Side-chain swaps in a minibinder against a PRELI/MSF1 domain

The starting design is a 65-residue minibinder made of two helices joined by a loop. Its target is a PRELI/MSF1 domain-containing protein from Sporocadaceae.

Target sequence: MKVFSNSVTFNYSWEEVSTANWQKYGPWNDKSAHVIAVDTISRNVDATTGILRTERLITCKQSAPEWIKSILGGMDTSQVFEISYVNPAEKTVTMVSQNITMSNLVNVQETVVYKPLNAHQTQFVQDARITALCGGWQRIKNSIEDTLVTRFRENAVKGKEGFECVLAMSRLAFAEERAKQAL

Starting design: KKKKRKIIEELLKRAKEYLEENKEETEEAAAGGSFTESFVAVDDVILAFAALFKLLEELEDDDDD

Predicted complex (target, then binder):
Amino acid sequence: MKVFSNSVTFNYSWEEVSTANWQKYGPWNDKSAHVIAVDTISRNVDATTGILRTERLITCKQSAPEWIKSILGGMDTSQVFEISYVNPAEKTVTMVSQNITMSNLVNVQETVVYKPLNAHQTQFVQDARITALCGGWQRIKNSIEDTLVTRFRENAVKGKEGFECVLAMSRLAFAEERAKQAL
Amino acid sequence: KKKKRKIIEELLKRAKEYLEENKEETEEAAAGGSFTESFVAVDDVILAFAALFKLLEELEDDDDD
């Protein structure tokens, strides 16, 4: 098992971040082209805590080469299970996700938390746990886990940049709406 | 047995080369958000090594038979 951990500060309020995070699967987000389906399995509000729990199945298009698809029996999509928690009292968004596709061979579990640092800044905390489940092939097991940690590290910068673009677009849309209402 | 290990090492090398070449496309896909970003950015790695594990199991099953 290998762990990747990351923490980033966004210069946006928790309200801006939570709104943008909820909307990122919307039809205007060109950055989600690899996501071909998002199915809400359940959504419940805990009557005692007010926490909104949402379960989603996310289907992504694969771009695997022919020799990989041939070995795996012609797969063209992958699936991820996500549970999200929105806690309005503590102002947190927590997302726990894991791969369903090939989870018996490699398990990737990610936990993401958005929480306010102050009125104008939101902290993003990310942890990913990567477990190769192959027996007897320790060198290959280490190679898988190291490769996945490296991919998480390399893509953390792009993920930050991408979400900042979403946040900037959301802020502009709100500014345009206020301008219309002022007329 | 020695030939089988050579084949496995070559397949591992090809998988790593593919993943390095495919890296920019996965980084572009990762721009959609942290949880979507993390899965889309690693899905090709999961698939490449799942294929390798399937081939390894087939080689071990042949040896056991």
């Amino acid at each position: 098992m290998k762990v990747f951990s990351n923490s980033v500060t966004f210069n946006y309020s928790w309200e801006e971040v939570s709104t943008a995070n909820w909307q990122k699967y919307g039809p205007w987000n060109d950055k989600s082209a690899h996501v071909i389906a998002v199915d809400t399995i359940s959504r419940n509000v805990d009557a005692t805590t007010g926490i909104l729990r949402t379960e989603r199945l996310i289907t992504c298009k694969q771009s695997a080469p022919e020799w990989i698809k041939s070995i795996l029996g012609g797969m063209d999509t992958s699936q991820v299970f996500e549970i999200s928690y929105v806690n309005p009292a503590e102002k947190t968004v927590t997302m726990v996700s894991q791969n369903i596709t090939m989870s018996n061979l490699v398990n990737v579990q990610e936990t993401v938390v958005y929480k306010p640092l102050n009125a104008h800044q939101t902290q993003f905390v990310q942890d990913a746990r990567i477990t190769a489940l192959c027996g007897g092939w320790q060198r290959i097991k280490n190679s898988i886990e190291d490769t996945l940690v490296t991919r998480f590290r390399e893509n953390a910068v792009k993920g930050k940049e991408g979400f900042e673009c979403v946040l900037a677009m959301s802020r502009l849309a709100f500014a345009e709406e206020r301008a219309k209402q002022a007329l | 047995k020695k030939k089988k290990r050579k084949i496995i090492e070559e397949l591992l090398k090809r998988a790593k080369e593919y993943l390095e070449e495919n890296k920019e496309e996965t980084e572009e896909a990762a721009a959609g958000g942290s949880f979507t970003e993390s899965f889309v950015a690693v899905d090709d790695v999961i698939l490449a090594f799942a294929a390798l594990f399937k081939l390894l199991e087939e080689l071990e099953d042949d040896d056991d038979d």

The binder's second helix lies between the target's strands and helices. Its Phe39 rests on the strands, Ala51 faces the target helix bearing Ile68, Ile71 and Leu72, and Val42, Val45, Phe49 and Phe53 follow the long target helix from Phe152 back to Ile140. The binder's first helix adds polar contacts, including salt bridges from Glu9 to target Arg139 and from Lys23 to target Glu154.

All structures and binding outcomes here are computational predictions, and none has been measured. Each candidate carries swaps in the binder and is compared with the working design, the best found up to that point.

1. F39I replaces the binder phenylalanine that lies against target Ser78, Val80 and Asn99. The swap is predicted to strengthen binding, and this candidate becomes the working design. Ile39 keeps Val80, reaches target Ser97, Gln98, Val108 and Glu110, and hydrogen-bonds to Glu110 through its backbone. A compact, branched side chain probably lets this end of the helix settle closer to the strands.

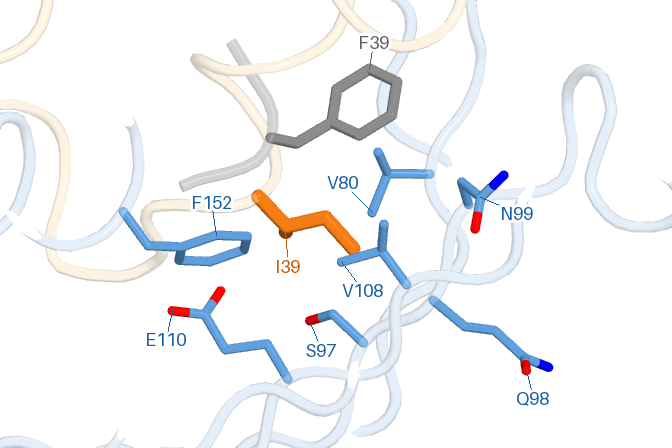
F39I near target Val80, Ser97, Val108 and Glu110, with the old side chain gray, the new one orange and target residues blue. Dashes in these pictures mark polar contacts in a single prediction; a bond that most other predictions lack is treated as absent in the text.

2. A51F puts an aromatic ring where the binder's alanine meets target Ile68, Ile71 and Leu72. The candidate ranks far worse and is dropped. It yields no reliable bound structure, so its contacts are unknown. The likely cause is crowding: the neighbors are hydrophobic, but helices that meet across a methyl group leave little room for a ring.

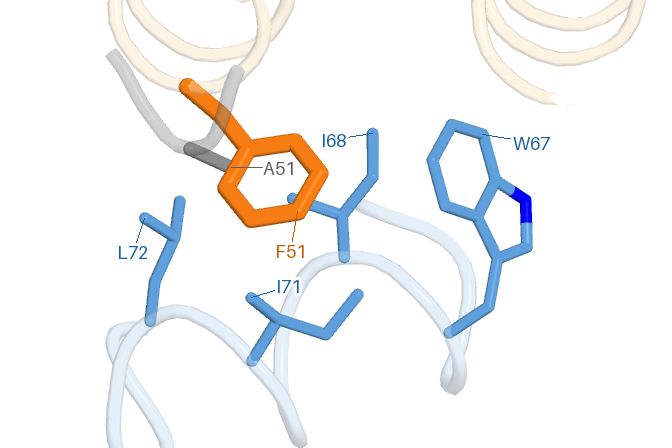
A51F beside target Trp67, Ile68, Ile71 and Leu72.

3. K23L/L55A alters binder Lys23, which pairs with target Glu154, and Leu55, which touches target Ile71. Predicted affinity decreases, and the working design stands. The complex cannot be modelled with confidence. Leucine cannot form the salt bridge and alanine offers less hydrophobic surface, so either swap could be responsible.

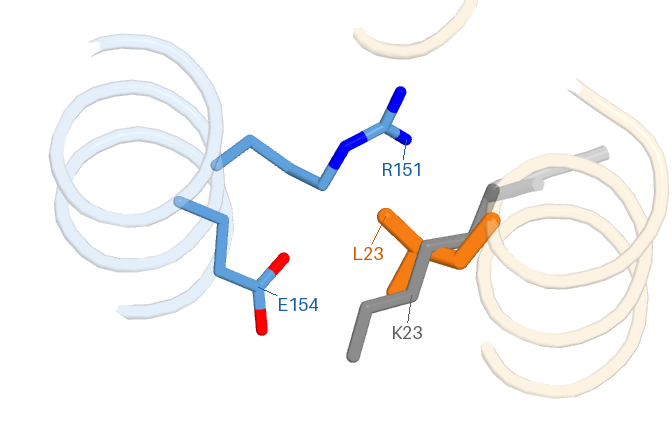
K23L with target Arg151 and Glu154.

4. I8H/F53A changes binder Ile8, which rests on target Trp137, and Phe53, which sits among target Leu105, Cys134, Ile140 and Ile144. The pair is inferior by the score and is set aside. His8 contacts Ile140 instead, while Ala53 retains only Cys134. An underfilled hydrophobic pocket is a plausible cause, although the more polar histidine may contribute.

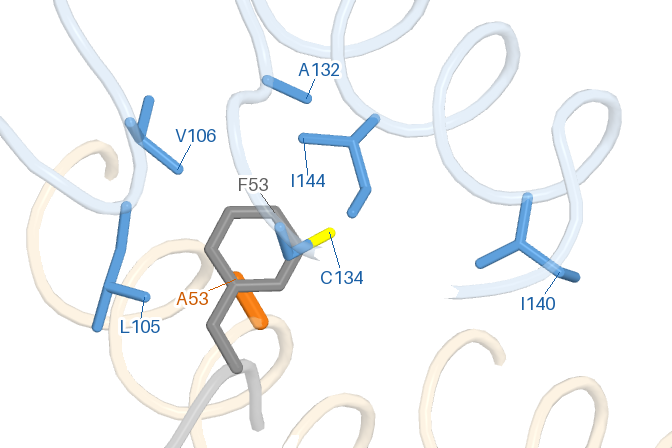
F53A among target Leu105, Cys134, Ile140 and Ile144.

5. A51M/F53Y revisits binder Ala51, against target Ile68, Ile71 and Leu72, and Phe53, in the pocket by target Leu105 and Ile144. Together the swaps are predicted to impair binding, and neither is kept. No dependable placement of the binder emerges. Methionine may crowd position 51, as phenylalanine seemed to, or the tyrosine hydroxyl may fit poorly in nonpolar surroundings.

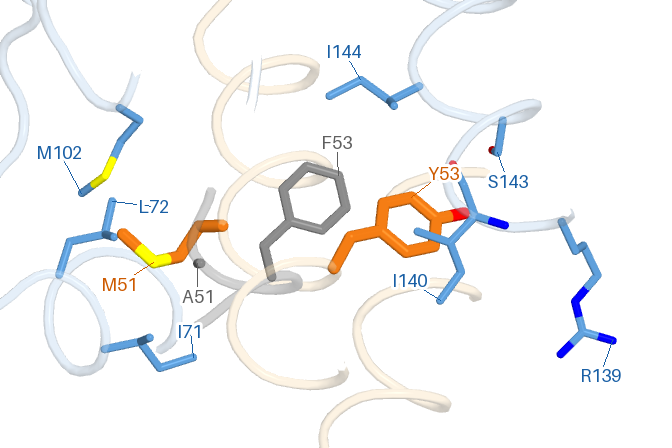
F53Y and A51M, laid onto the earlier design's pose, near target Ile71, Leu72, Met102, Ile140 and Ile144.

6. A41P swaps an alanine early in the binder's second helix that only grazes target His34, Arg151 and Asn155. It is predicted to weaken binding greatly and is discarded. The bound arrangement becomes too uncertain to interpret. Proline lacks an amide hydrogen and restricts the backbone, so it may distort the segment that positions binder Ile39 and Val42.

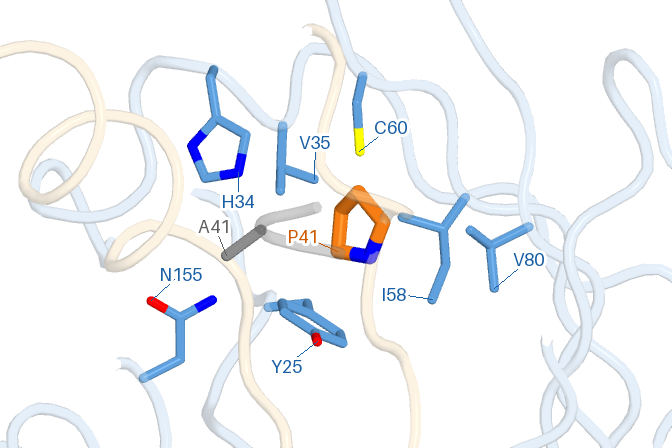
A41P, laid onto the earlier design's pose, near target His34, Val35, Ile58 and Asn155.

7. L47F enlarges the binder leucine that contacts target Leu72. The candidate ranks about the same, so leucine stays. Phe47 keeps Leu72 and extends to target Gln62, Ala64, Ile68, Lys69 and Met75, while hydrogen bonds from binder Asn22 to target Gln62 and from binder Thr36 to target Asn21 disappear. There seems to be room for a ring, but gains and losses may cancel.

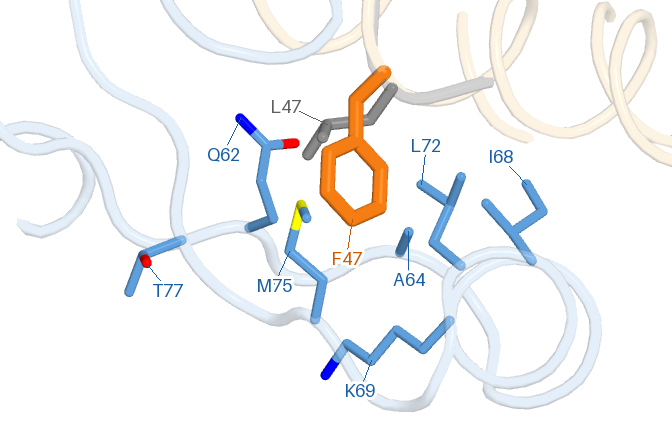
L47F among target Gln62, Ala64, Ile68, Leu72 and Met75.

8. T36Y/E37V changes the binder's loop. Thr36 hydrogen-bonds to target Asn21 and Lys24. Glu37 forms a salt bridge with Lys24 and hydrogen bonds with target Tyr25 and Ser97, but lies near the like-charged target Glu82. Predicted affinity is essentially unchanged, and the pair is not adopted. Tyr36 leans on Lys24, and Val37 on Glu82 and Ser97. Relief from repulsion, along with new contacts by binder Phe35, may offset the lost polar bonds.

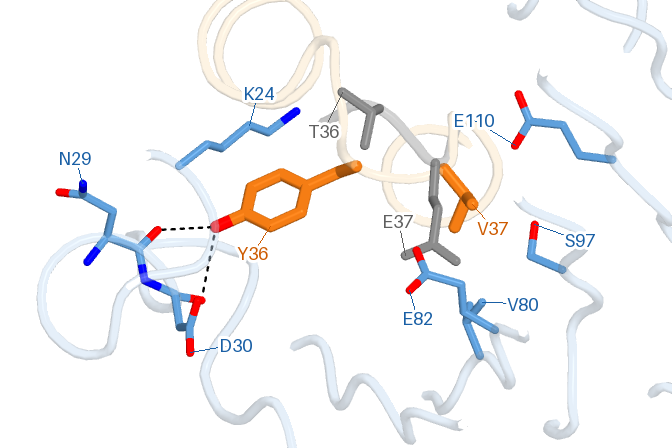
T36Y and E37V, with the old binder laid onto the new pose, near target Lys24, Glu82 and Ser97.

9. E37N/F53I replaces binder Glu37, between target Lys24 and Glu82, and Phe53, against target Leu105, Cys134, Ile140 and Ile144. This candidate is superior by the score, and both swaps enter the working design. Asn37 makes only a faint contact with target Glu110, while Ile53 keeps Leu105, Cys134 and Ile144. Removing a negative charge near Glu82 may help, and isoleucine may fill the pocket adequately without a ring's bulk. Their separate contributions are unknown.

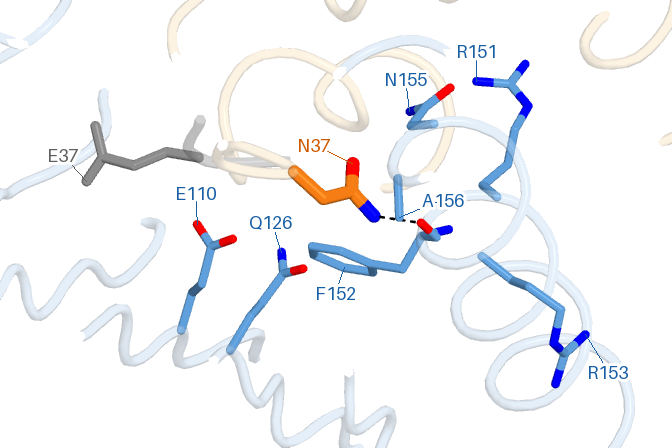
E37N with target Glu110, Gln126, Phe152 and Asn155.

10. N37S shortens the binder asparagine that brushes target Glu110. The ranking hardly moves, and asparagine is retained. Ser37 is only marginally in contact with target Ile58 and Glu82. Binder Ser38 gains a hydrogen bond to Glu110 as Ile39 loses one. Either small, neutral side chain appears acceptable here.

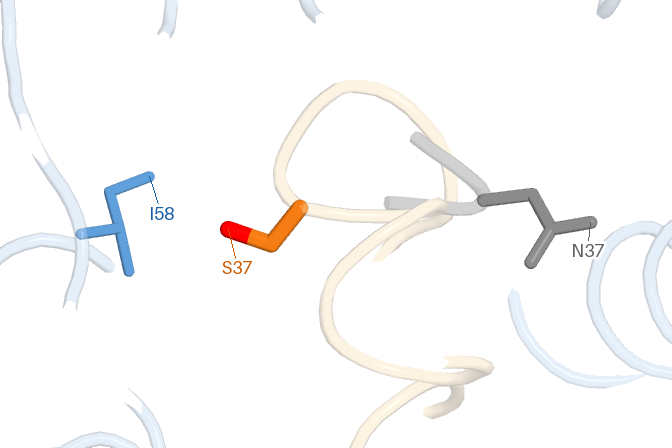
N37S near target Ile58, with the old binder laid onto the new pose.

11. K23F/S34L replaces binder Lys23, the salt-bridge partner of target Glu154, and Ser34, which touches target Lys24. The combination is predicted to weaken binding and goes no further. Phe23 lies against target Arg151 and Glu154 without pairing charges, and Leu34 finds no stable partner. Both candidates lacking Lys23 rank worse, which suggests that its charge matters, though each carries another swap.

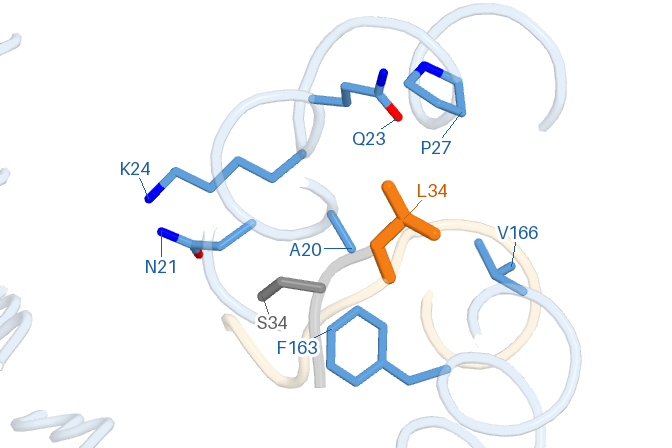
S34L near target Asn21, Gln23, Lys24 and Phe163.

12. D43M replaces the binder aspartate that touches target Cys60 and hydrogen-bonds to target Gln62 and Ser78. The candidate is level by the score, so aspartate remains. Met43 contacts target Val80 and Asn99 instead. The site borders both polar and nonpolar groups, and new packing may compensate for the hydrogen bonds.

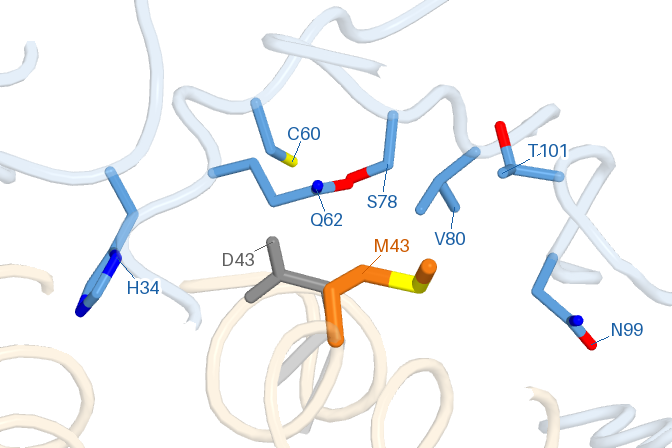
D43M among target Cys60, Gln62, Ser78, Val80 and Asn99.

13. T26E changes a threonine in the binder's first helix that hydrogen-bonds to target Arg151. The swap is predicted to improve binding and is carried forward. Glu26 forms a salt bridge with Arg151, and both touches and hydrogen-bonds to target Asn155. Its greater reach and complementary charge probably explain the gain, which belongs to this single swap.

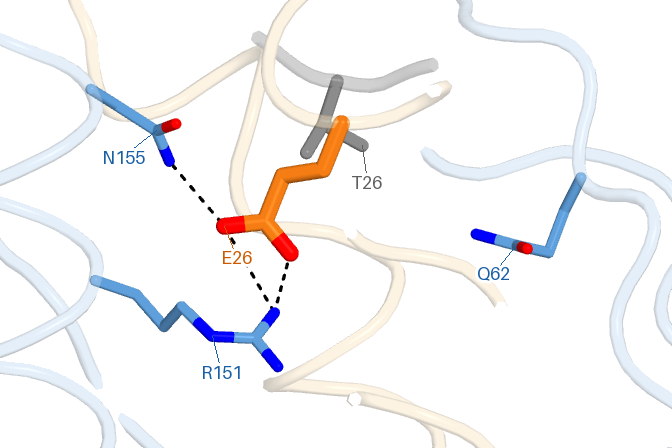
T26E with target Gln62, Arg151 and Asn155.

14. F35P/K54I alters Phe35 in the binder's loop, here resting on target Lys24, and binder Lys54, which contacts target Ile71. The candidate ranks worse, leaving the working design as it is. Pro35 touches target Phe163, and Ile54 adds target Leu105 while keeping Ile71. Proline may constrain the loop unfavorably, but isoleucine, a weaker helix former than lysine, could also be costly.

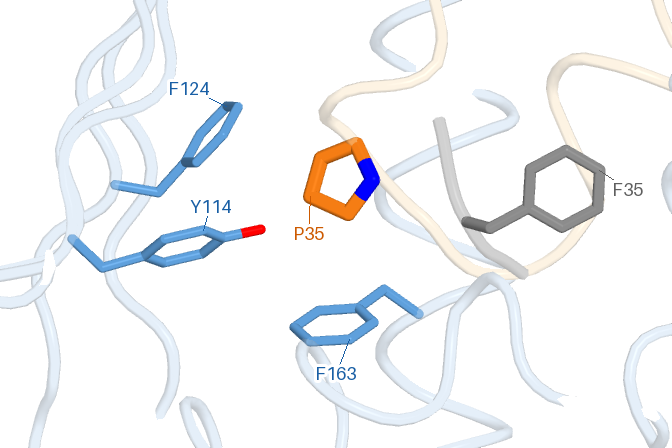
F35P near target Tyr114, Phe124 and Phe163, with the old binder laid onto the new pose.

15. A31R/L56M changes binder Ala31, against target Lys158, and Leu56, against target Trp137 and Ile140. Predicted affinity increases, and the working design takes both swaps. Met56 keeps leucine's partners and also reaches target Cys134. Arg31 still touches Lys158 but brings a like charge close to it. The flexible methionine offers the easier explanation, although neither swap is tested alone.

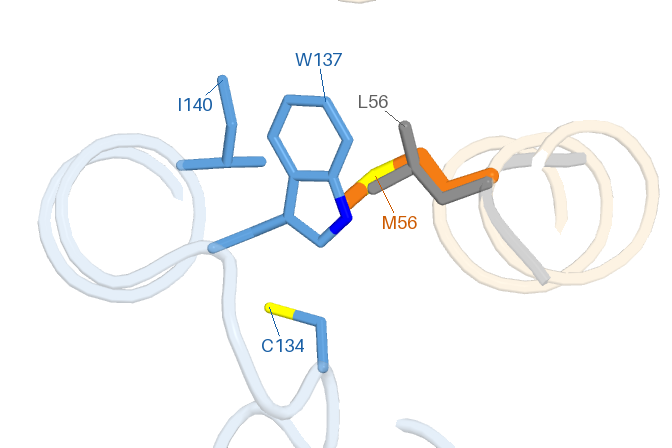
L56M against target Cys134, Trp137 and Ile140.

16. I8V trims a carbon from the binder isoleucine that now contacts target Trp137 and Ile140. Predicted binding shows no clear change, and isoleucine is kept. Val8 reaches the same partners, so the extra carbon appears dispensable.

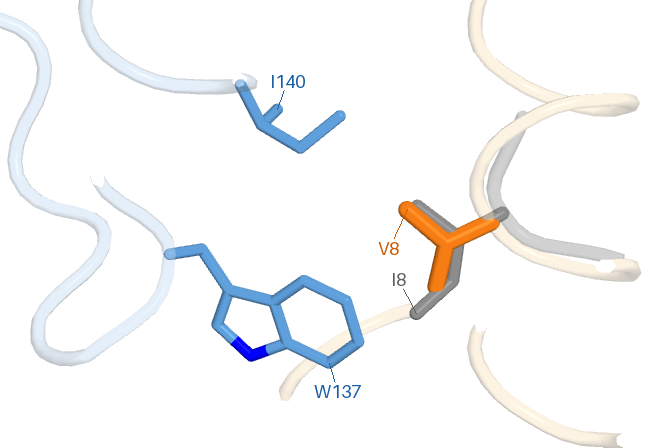
I8V beside target Trp137 and Ile140.

17. A29I/F35P replaces binder Ala29, which touches target His34, and Phe35, now modelled among target Phe10, Phe124, Gly159 and Lys160. The pair is far inferior by the score and is rejected. Ile29 merely skims target Lys31 and Ala33, Pro35 contacts only target Phe163, and binder Glu26 loses its hydrogen bond to target Asn155. Both candidates with Pro35 rank worse, pointing to the lost ring or a stiffened loop, though the bulkier Ile29 may add to the cost.

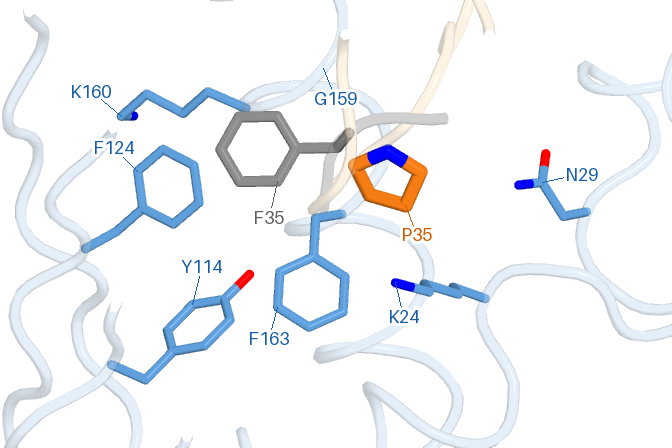
F35P near target Lys24, Phe124, Gly159, Lys160 and Phe163.

The best design overall is candidate 15, which carries T26E/A31R/E37N/F39I/F53I/L56M. It ranks far better than the starting design, and its interface is predicted with confidence.

Final design: KKKKRKIIEELLKRAKEYLEENKEEEEEAARGGSFTNSIVAVDDVILAFAALIKLMEELEDDDDD

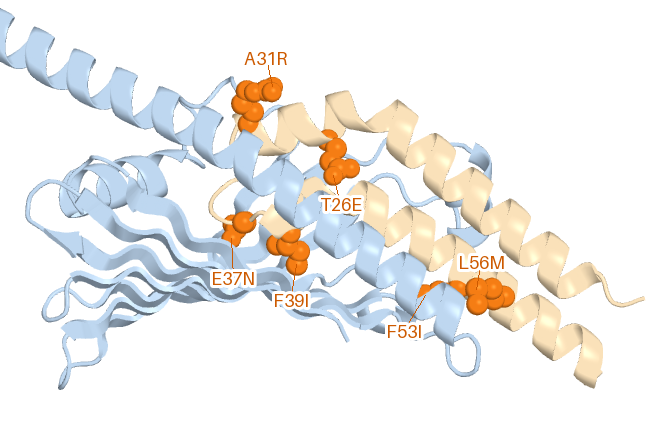
The final complex, with the target pale blue, the binder pale orange and side chains that differ from the start as orange spheres.

For this target, the predictions favor a hydrophobic second helix with side chains sized to each site. Isoleucine suits binder position 39, against target Val80 and Val108, and a small alanine suits position 51, against target Ile68, Ile71 and Leu72. Binder Val42, Val45, Ile46 and Phe49 also line the modelled interface but remain untested. Ile53, by target Leu105 and Ile144, and Met56, by target Cys134 and Trp137, are favored with less certainty, since each arrives with another swap.

Along the first helix, the predictions favor glutamate at binder position 26 facing target Arg151 and, more tentatively, lysine at 23 facing target Glu154. In the loop they lean toward phenylalanine at 35 and a small, neutral residue at 37. Positions 8, 43 and 47 accept the conservative or compensating swaps tried without predicted gain.

The clearest things to avoid, by these predictions, are a bulky ring at binder position 51 and proline at 41. Paired swaps also caution against proline at 35, hydrophobic replacements at 23, and alanine or tyrosine at 53.